The binder covers a surface of the bacterial Holliday junction branch migration protein RuvA where helices, strands and loops form a largely nonpolar patch with charged edges.

Target sequence: MDMIAFLRGTVAESYPQRLILDVHGVGYEVIVPLSTFDRLNPLPGRELTLKTYLHVRENMQVLYGFATDAERDIFLLLIDRVSGIGPATAIAILGSLSVEQFKQAVVSGDVSGIARAKGVGKKTAERIVLELKDKVGLAPTREAQAQGSTSQAAGDAELA

Starting minibinder, 93 residues: QRERIDRQIAELYQALKELEYEISSSSSSSSSSSEELLSEFKEEFEELLFYNLLYILRNDGDEVDEEDFENAEEAFEKLYEKLKELAEELRSR

Backbone model:
């Protein structure tokens, strides 16, 4: 369950990877992947909608933002399923690889391709492939989305 | 000095976008060395952003070398200076 699923508002401040979105007078600071920032080009005064995830720790709360549900789903898979990957590394992965590039690298076992992302060494890239191969869905079957099965996967639960 | 770091990152991003535009609109069969330098600039800029994220997120669950986290601020400053030099080199072409 996510208390803040999306934000729609006007860009109040804009910095690479970090923006403040004005939603009816409430300024939300949101961290986004660099490639998402590039595509959105969030100039002050522009209206936009972000798919969001609120990450809560004992003395820190951070909103992460994405252009699509697919980006957010990959972010969540990375931080929830892969040991040693937190938000900074997941943002870096999505900042350098598209969702399609990432899924293809995982399905094909392209460790070197994943390791190009900052914060991802060979060992970590191997863990990503191992842990996510069955979660990103093999391209022909779309297993993560098409099955509709309720077994455990948190991301699949959101699809209901 | 969050404001200073924000300005430095914005400066580098603006430089990256200007250089990308100039190189892509210069459509000769290639200045492959300029494209290679631009690729290096992008790669180093992404690394600079990663160190900044580690710092502001307080290394929240990321398995990174302890030395990298403890030296993130110094690493950021070194990368910033390197990126300024790369941008100047690219503009001179």
């Amino acid at each position: 369950m996510d208390m803040i699923a999306f934000l729609r508002g006007t860009v109040a401040e804009s910095y690479p990877q970090r923006l403040i979105l004005d939603v009816h007078g409430v300024g939300y600071e949101v961290i986004v992947p660099l490639s998402t920032f590039d595509r959105l080009n969030p100039l002050p005064g522009r209206e936009l909608t972000l798919k969001t995830y609120l990450h809560v720790r004992e003395n820190m709360q951070v909103l992460y933002g994405f252009a699509t549900d697919a980006e957010r789903d990959i972010f969540l898979l990375l931080i929830d399923r892969v040991s040693g990957i937190g938000p900074a590394t997941a943002i870096a992965i999505l900042g350098s690889l598209s969702v399609e590039q990432f899924k293809q690298a995982v399905v094909s076992g392209d460790v070197s391709g994943i390791a190009r992302a900052k914060g991802v060494g060979k060992k970590t890239a191997e863990r990503i492939v191992l842990e996510l191969k069955d979660k990103v869905g093999l391209a022909p079957t779309r297993e993560a989305q098409a099955q509709g099965s309720t077994s455990q996967a948190a991301g699949d639960a959101e699809l209901a | 000095q969050r404001e200073r770091i924000d300005r430095q990152i914005a400066e580098l991003y603006q430089a990256l976008k200007e250089l990308e535009y100039e190189i892509s609109s210069s459509s000769s069969s290639s200045s492959s060395s300029s494209e290679e330098l631009l690729s290096e600039f992008k790669e180093e800029f992404e690394e600079l952003l990663f160190y900044n994220l580690l710092y502001i997120l307080r290394n929240d669950g990321d398995e990174v070398d302890e030395e990298d986290f403890e030296n993130a601020e110094e690493a950021f400053e070194k990368l910033y200076e390197k990126l300024k030099e790369l941008a100047e080199e690219l503009r001179s072409r």

All structures and outcomes here are a model's predictions, not measurements, and real binding may differ. Replacements are always in the binder, and the residues they touch are the target's. Each trial modifies the template, the best design so far.

## Trial 1

Binder Phe45 rests on Leu34, Glu46 on Lys118, and loop residue Asp62 hydrogen-bonds to the backbone of Gly86, Ala88 and Thr89. Are Phe45Glu, Glu46Lys and Asp62Lys an upgrade?

Prediction: No, a large downgrade, with no reliable binding position. Two charge reversals and a lost nonpolar contact could each contribute.

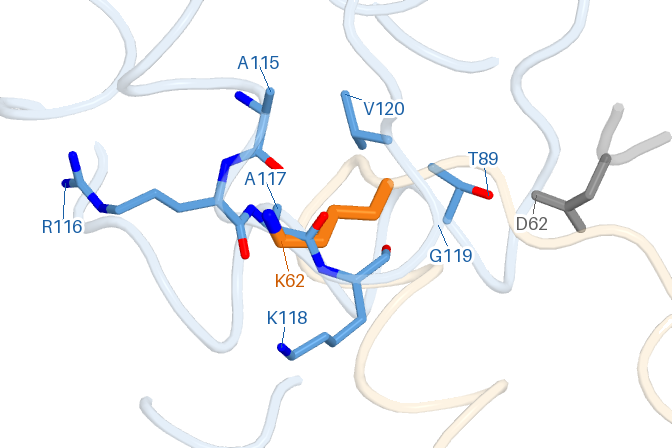
Asp62Lys overlaid on the earlier pose near target Thr89 and Lys118, with the old side chain gray, the new orange and the target blue. Throughout, dashed lines are the polar contacts of just the one model drawn; the discussion ignores those that don't recur across predictions.

## Trial 2

Binder Ala10, in helix 1, grazes Pro16; Glu43, in helix 2, pairs with Lys118; Asp62 holds the target backbone. Assume Ala10Leu, Glu43Asp and Asp62Glu are introduced. Does predicted binding drop?

Prediction: No, it rises, and this becomes the template. Leu10 reaches Tyr15 while both acids keep their partners, so added nonpolar contact may be responsible.

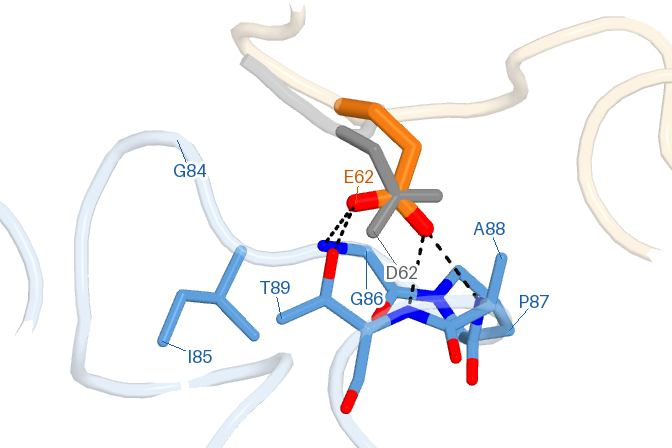
Asp62Glu beside target Gly86, Ala88 and Thr89.

## Trial 3

In helix 2, Phe41 has no stable partner, Glu47 touches Lys118, and Asp60 engages His55, Arg57 and Met60. What would you expect from Phe41Tyr, Glu47Asp and Asp60Lys?

Prediction: Expect roughly unchanged binding, so the template stays. Lys60 trades the old partners for Val62 and a salt bridge to Glu29, and Asp47 pairs with Lys118. Packing lost elsewhere may offset these gains.

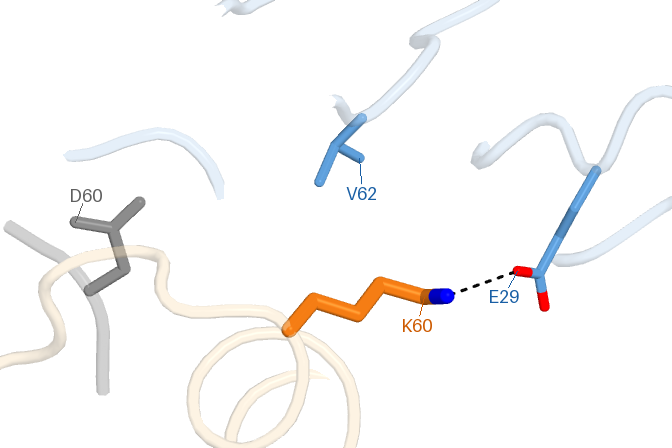
Asp60Lys near target Glu29 and Val62, with the old binder overlaid on the new pose.

## Trial 4

Binder Leu10 touches Tyr15, while Asp43 and Glu46 meet Lys118. Is the variant with Leu10Tyr, Asp43Ser and Glu46Ala an upgrade or a downgrade?

Prediction: A downgrade. Tyr10 only skims the target, and Ser43 offers Lys118 a hydrogen bond instead of a salt bridge. Looser packing and less charge attraction are plausible causes.

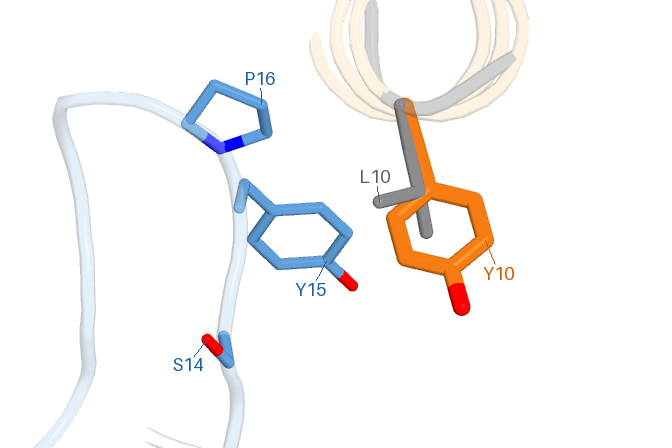
Leu10Tyr beside target Ser14, Tyr15 and Pro16.

## Trial 5

Binder Ile9 lies against Pro16, Glu44 has no lasting contact, and Asp60 pairs with Arg57. Are Ile9Leu, Glu44Gln and Asp60Lys harmful or helpful?

Prediction: Helpful, apparently, and all three enter the template. Lys60 pairs with Glu29, binder Glu62 now hydrogen-bonds to His55 and Tyr64, and binder Leu10 and Leu49 meet Pro16, which Leu9 only brushes. Asp60Lys also appears in the neutral trial 3, so it cannot take sole credit.

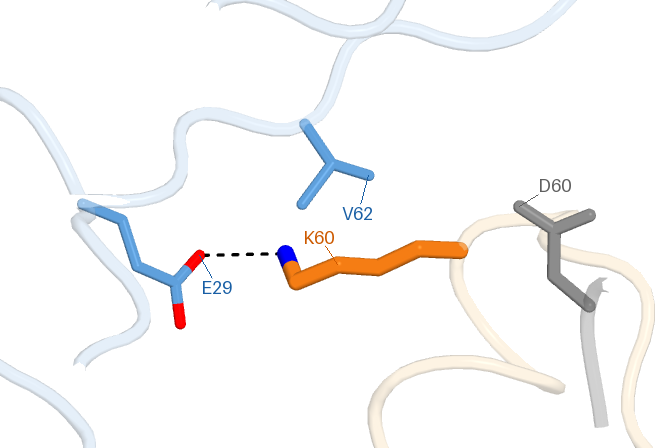
Asp60Lys near target Glu29 and Val62, with the old binder superimposed on the new pose.

## Trial 6

Binder Leu10 touches Pro16, Lys60 pairs with Glu29, and Glu62 bonds to His55 and Tyr64. Are Leu10Ala, Lys60Asp and Glu62Asp an upgrade?

Prediction: No, a downgrade. Asp60 regains Arg57 and Asp62 the target backbone, but Ala10 hardly reaches Pro16. Together, the longer side chains seem to fit better.

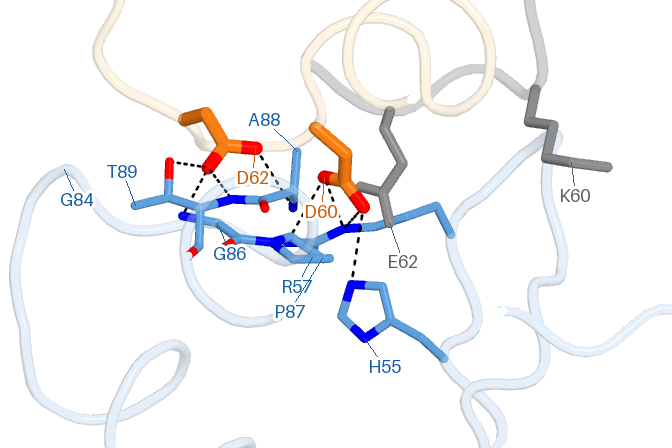
Glu62Asp and Lys60Asp near target His55, Arg57 and Thr89, with the old binder overlaid on the new pose.

## Trial 7

In helix 2, Leu49 covers Pro16, Gln17 and Leu34, and Phe50 covers Ala88, Ala92, Lys118 and Gly119. Asp68, in helix 3, grazes Gly119. With Leu49Ser, Phe50Asp and Asp68Ser, is binding predicted to drop?

Prediction: Yes. Ser49 hydrogen-bonds to Gln17 and Asp50 keeps only Lys118, probably leaving nonpolar target surface uncovered.

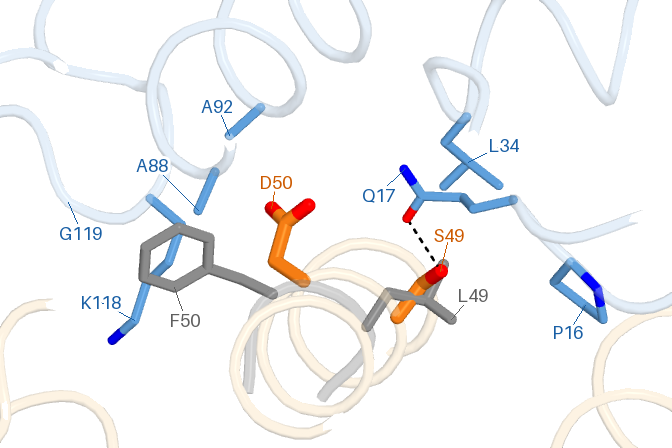
Phe50Asp and Leu49Ser near target Gln17, Leu34, Ala92 and Lys118.

## Trial 8

Binder Asp6, in helix 1, pairs with Arg18; Glu46 touches Lys118; Glu62 bonds to His55 and Tyr64. What would you expect from Asp6Phe, Glu46Tyr and Glu62Met?

Prediction: Expect much weaker binding. All three new side chains lie against the target, but that apparently cannot repay the lost salt bridge and hydrogen bonds.

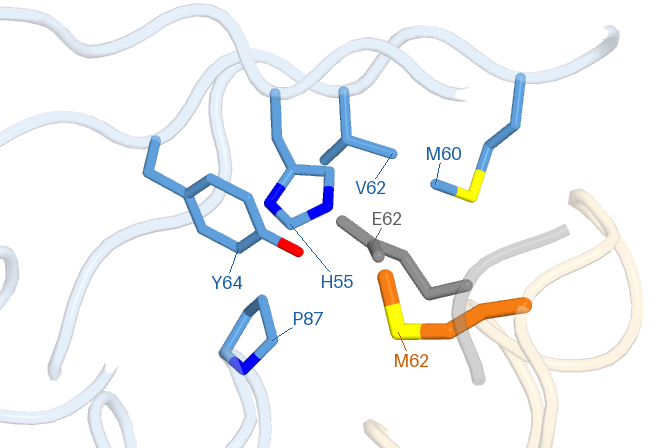
Glu62Met among target His55, Met60, Tyr64 and Pro87.

## Trial 9

Binder Glu46 touches Lys118, Lys60 pairs with Glu29, and loop residue Glu63 has no regular partner. Are Glu46His, Lys60Leu and Glu63Ala harmful or helpful?

Prediction: Very harmful, apparently. The binder cannot be placed with confidence, perhaps partly because leucine cannot form the salt bridge to Glu29.

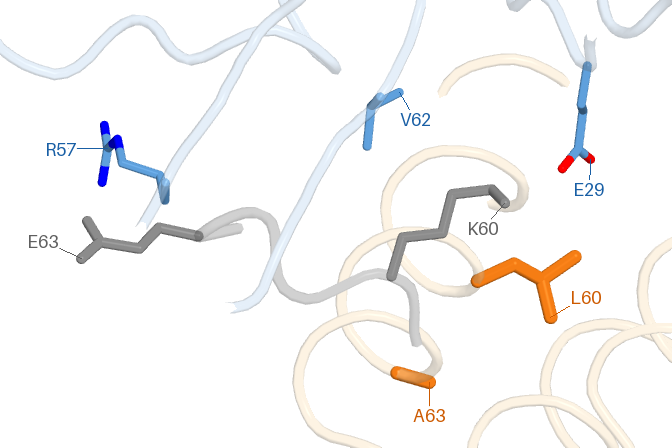
Lys60Leu and Glu63Ala overlaid on the earlier pose near target Glu29, Arg57 and Val62.

## Trial 10

Binder Leu9 brushes Pro16, Lys60 meets Glu29 and Val62, and Glu63 lacks a stable contact. Do Leu9Val, Lys60Ala and Glu63Arg make an upgrade or a downgrade?

Prediction: A large downgrade, with no dependable complex. Losing the lysine may matter, although, as in trial 9, the acid at binder position 63 disappears too.

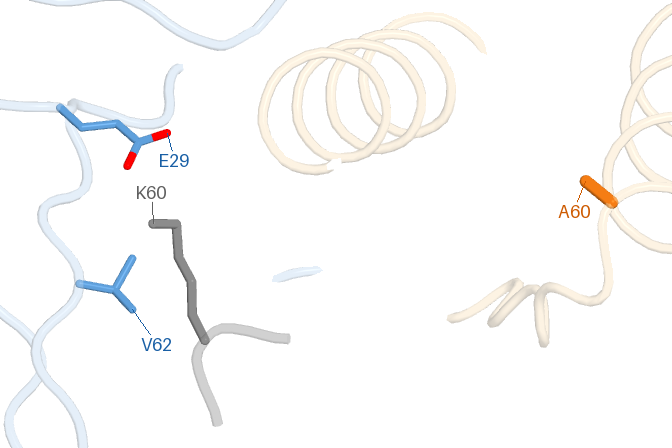
Lys60Ala overlaid on the earlier pose near target Glu29 and Val62.

## Trial 11

Binder Tyr13, in helix 1, sits against Pro16, Leu34 and Phe37 and hydrogen-bonds to Asp38. In helix 2, Leu53 touches Ala88 and Ile91, and Leu57 touches Tyr64, Pro87 and Ala88. Are Tyr13Phe, Leu53Met and Leu57Pro an upgrade?

Prediction: No, a large downgrade. Met53 adds contact with Ile31, but Phe13 lacks the hydrogen-bonding hydroxyl and Pro57 loses its hold. Proline may also distort the helix, which could explain why binder Glu62 loses its hydrogen bonds.

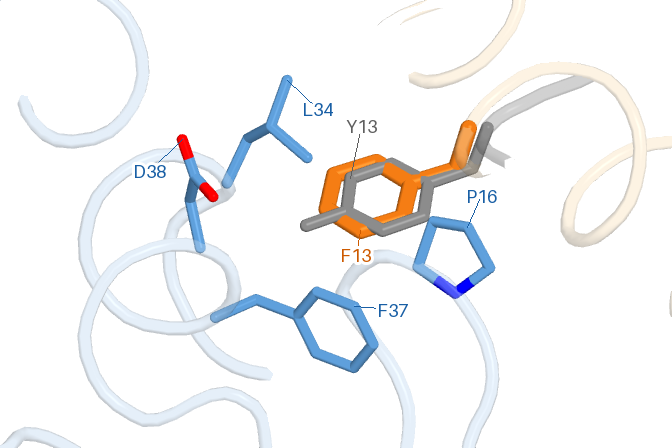
Tyr13Phe against target Pro16, Leu34, Phe37 and Asp38.

## Trial 12

Binder Asp6 pairs with Arg18 and Asp43 with Lys118, while Leu53 rests on Ala88 and Ile91. Assume Asp6Leu, Asp43Trp and Leu53Phe are introduced. Does predicted binding drop?

Prediction: Yes, sharply, and no trustworthy pose emerges. Exchanging two salt bridges for nonpolar bulk is a likely cause.

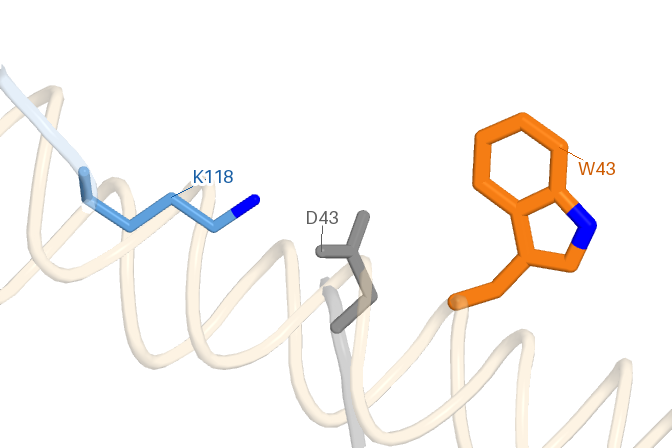
Asp43Trp overlaid on the earlier pose beside target Lys118.

## Trial 13

Binder Lys17, in helix 1, pairs with Asp38, while Leu49 and Leu57 cover the patches around Leu34 and Pro87. What would you expect from Lys17Phe, Leu49Val and Leu57Ile?

Prediction: Expect much weaker binding, with the binder's placement uncertain. Phenylalanine cannot form the salt bridge, and side chains that branch near the backbone may fit less well than leucine.

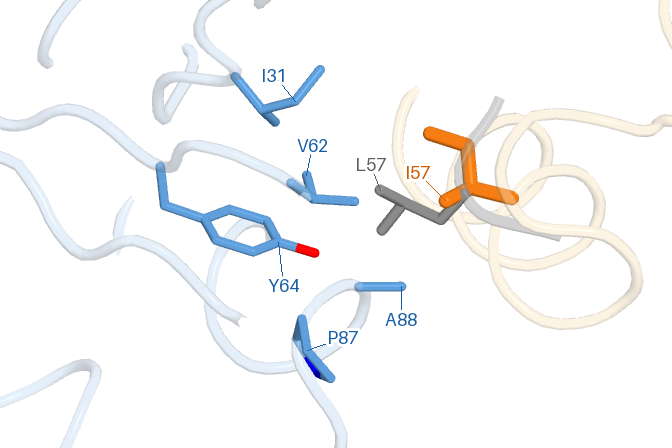
Leu57Ile overlaid on the earlier pose near target Tyr64, Pro87 and Ala88.

## Trial 14

Binder Leu49 and Leu53 lie by Leu34 and Ile91 respectively, and Glu62 bonds to His55 and Tyr64. Are Leu49Trp, Leu53Phe and Glu62Lys an upgrade or a downgrade?

Prediction: A large downgrade. The aromatic rings gain contacts, but Lys62 finds no partner and binder Leu57 leaves Tyr64 and Pro87. The added bulk may prop that end of the interface open.

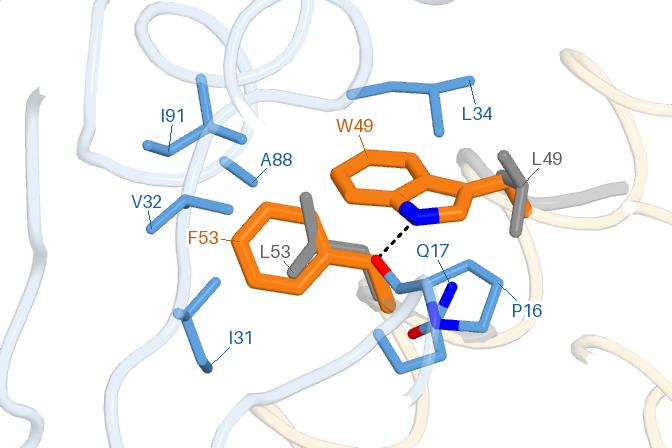
Leu49Trp and Leu53Phe among target Pro16, Ile31, Leu34 and Ile91.

## Trial 15

Binder Asp6 pairs with Arg18 and Lys60 with Glu29, while Glu63 has no lasting partner. Are Asp6Val, Lys60Val and Glu63Asp harmful or helpful?

Prediction: Very harmful, apparently, with no convincing complex. Position 63 keeps its charge, so suspicion falls on the valines, which cannot form salt bridges and suit helices poorly.

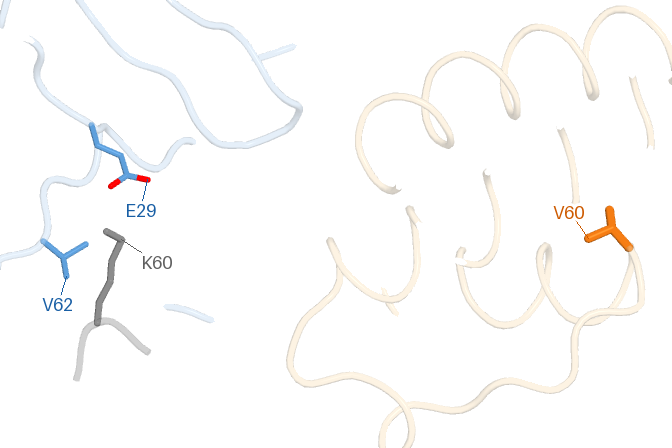
Lys60Val overlaid on the earlier pose near target Glu29 and Val62.

## Trial 16

Binder Ile56 skims Arg18 and Ile31, while Leu57 and Glu62 both meet Tyr64 and Pro87. Are Ile56Trp, Leu57Val and Glu62Met an upgrade?

Prediction: No, a large downgrade. Trp56 still only skims the surface, and neither Val57 nor Met62 holds a contact. Valine is probably too short, and methionine lacks glutamate's hydrogen-bonding carboxylate.

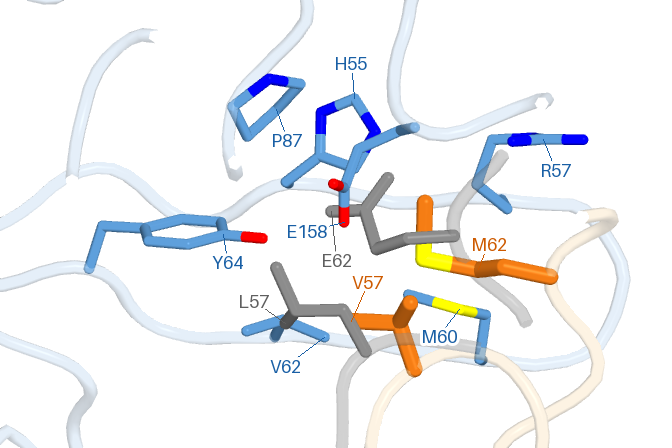
Glu62Met and Leu57Val near target His55, Tyr64 and Pro87.

## Trial 17

Binder Leu10 touches Pro16, Phe50 spans Ala88, Ala92 and the Lys118 loop, and Leu57 meets Tyr64 and Pro87. With Leu10His, Phe50Val and Leu57Val, is binding predicted to drop?

Prediction: Yes, steeply. His10 and Val57 make only glancing contacts, and Val50 retains just Lys118, suggesting that too little nonpolar surface is buried.

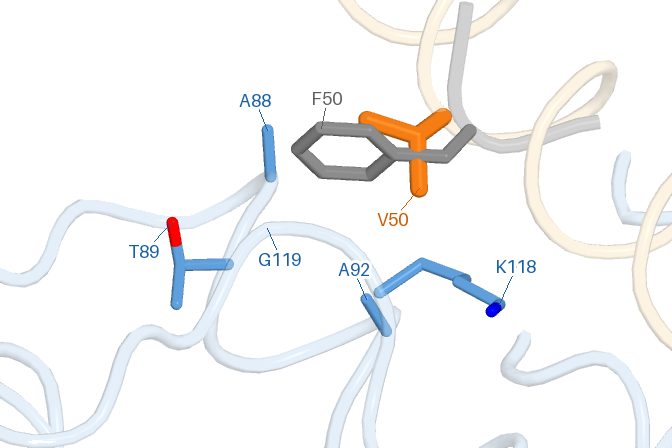
Phe50Val near target Ala88, Ala92 and Lys118.

## Trial 18

Binder Leu53 touches Ala88 and Ile91, Lys60 pairs with Glu29, and Glu62 bonds to His55 and Tyr64. What would you expect from Leu53Val, Lys60Gly and Glu62Asp?

Prediction: Expect much weaker binding. Val53 keeps only Ala88, while Gly60 and Asp62 make no lasting contact, probably for lack of reach.

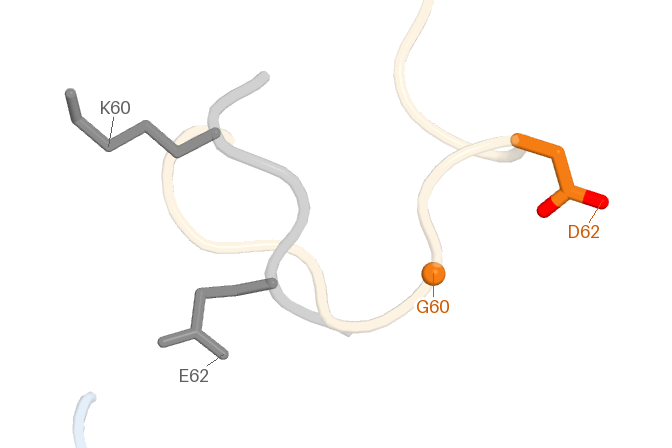
Glu62Asp and Lys60Gly, with the old binder overlaid on the new pose.

## What this target wants

The best design is the template from trial 5, predicted to bind far better than the start. It carries Ile9Leu, Ala10Leu, Glu43Asp, Glu44Gln, Asp60Lys and Asp62Glu.

Final sequence: QRERIDRQLLELYQALKELEYEISSSSSSSSSSSEELLSEFKDQFEELLFYNLLYILRNKGEEVDEEDFENAEEAFEKLYEKLKELAEELRSR

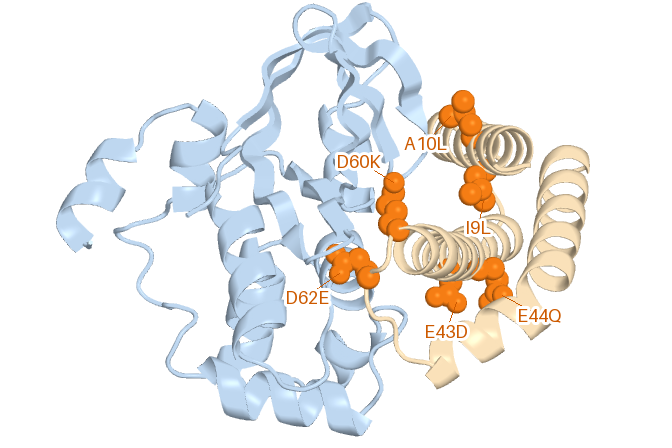
The final complex, with the target pale blue, the binder pale orange and the changed side chains as orange spheres.

Because replacements come in groups, each position's needs are inferred. The predictions favor a nonpolar center on the binder: leucines at 10, 49, 53 and 57 and phenylalanine at 50, covering target Pro16, Leu34, Tyr64 and the helix from Pro87 to Ala92. Binder Tyr13 adds a ring for packing and a hydroxyl for target Asp38.

Around that center, they favor matched charges: binder Asp6 for target Arg18, Lys17 for Asp38, Lys60 for Glu29, and acids at 43, 46 and 47 for Lys118. Alongside Lys60, binder position 62 does best as glutamate, which reaches target His55 and Tyr64.

They disfavor trading these polar contacts for nonpolar ones, shrinking the central side chains or making them polar, crowding positions 49 and 53 with rings, and placing proline at 57 or lysine at 62.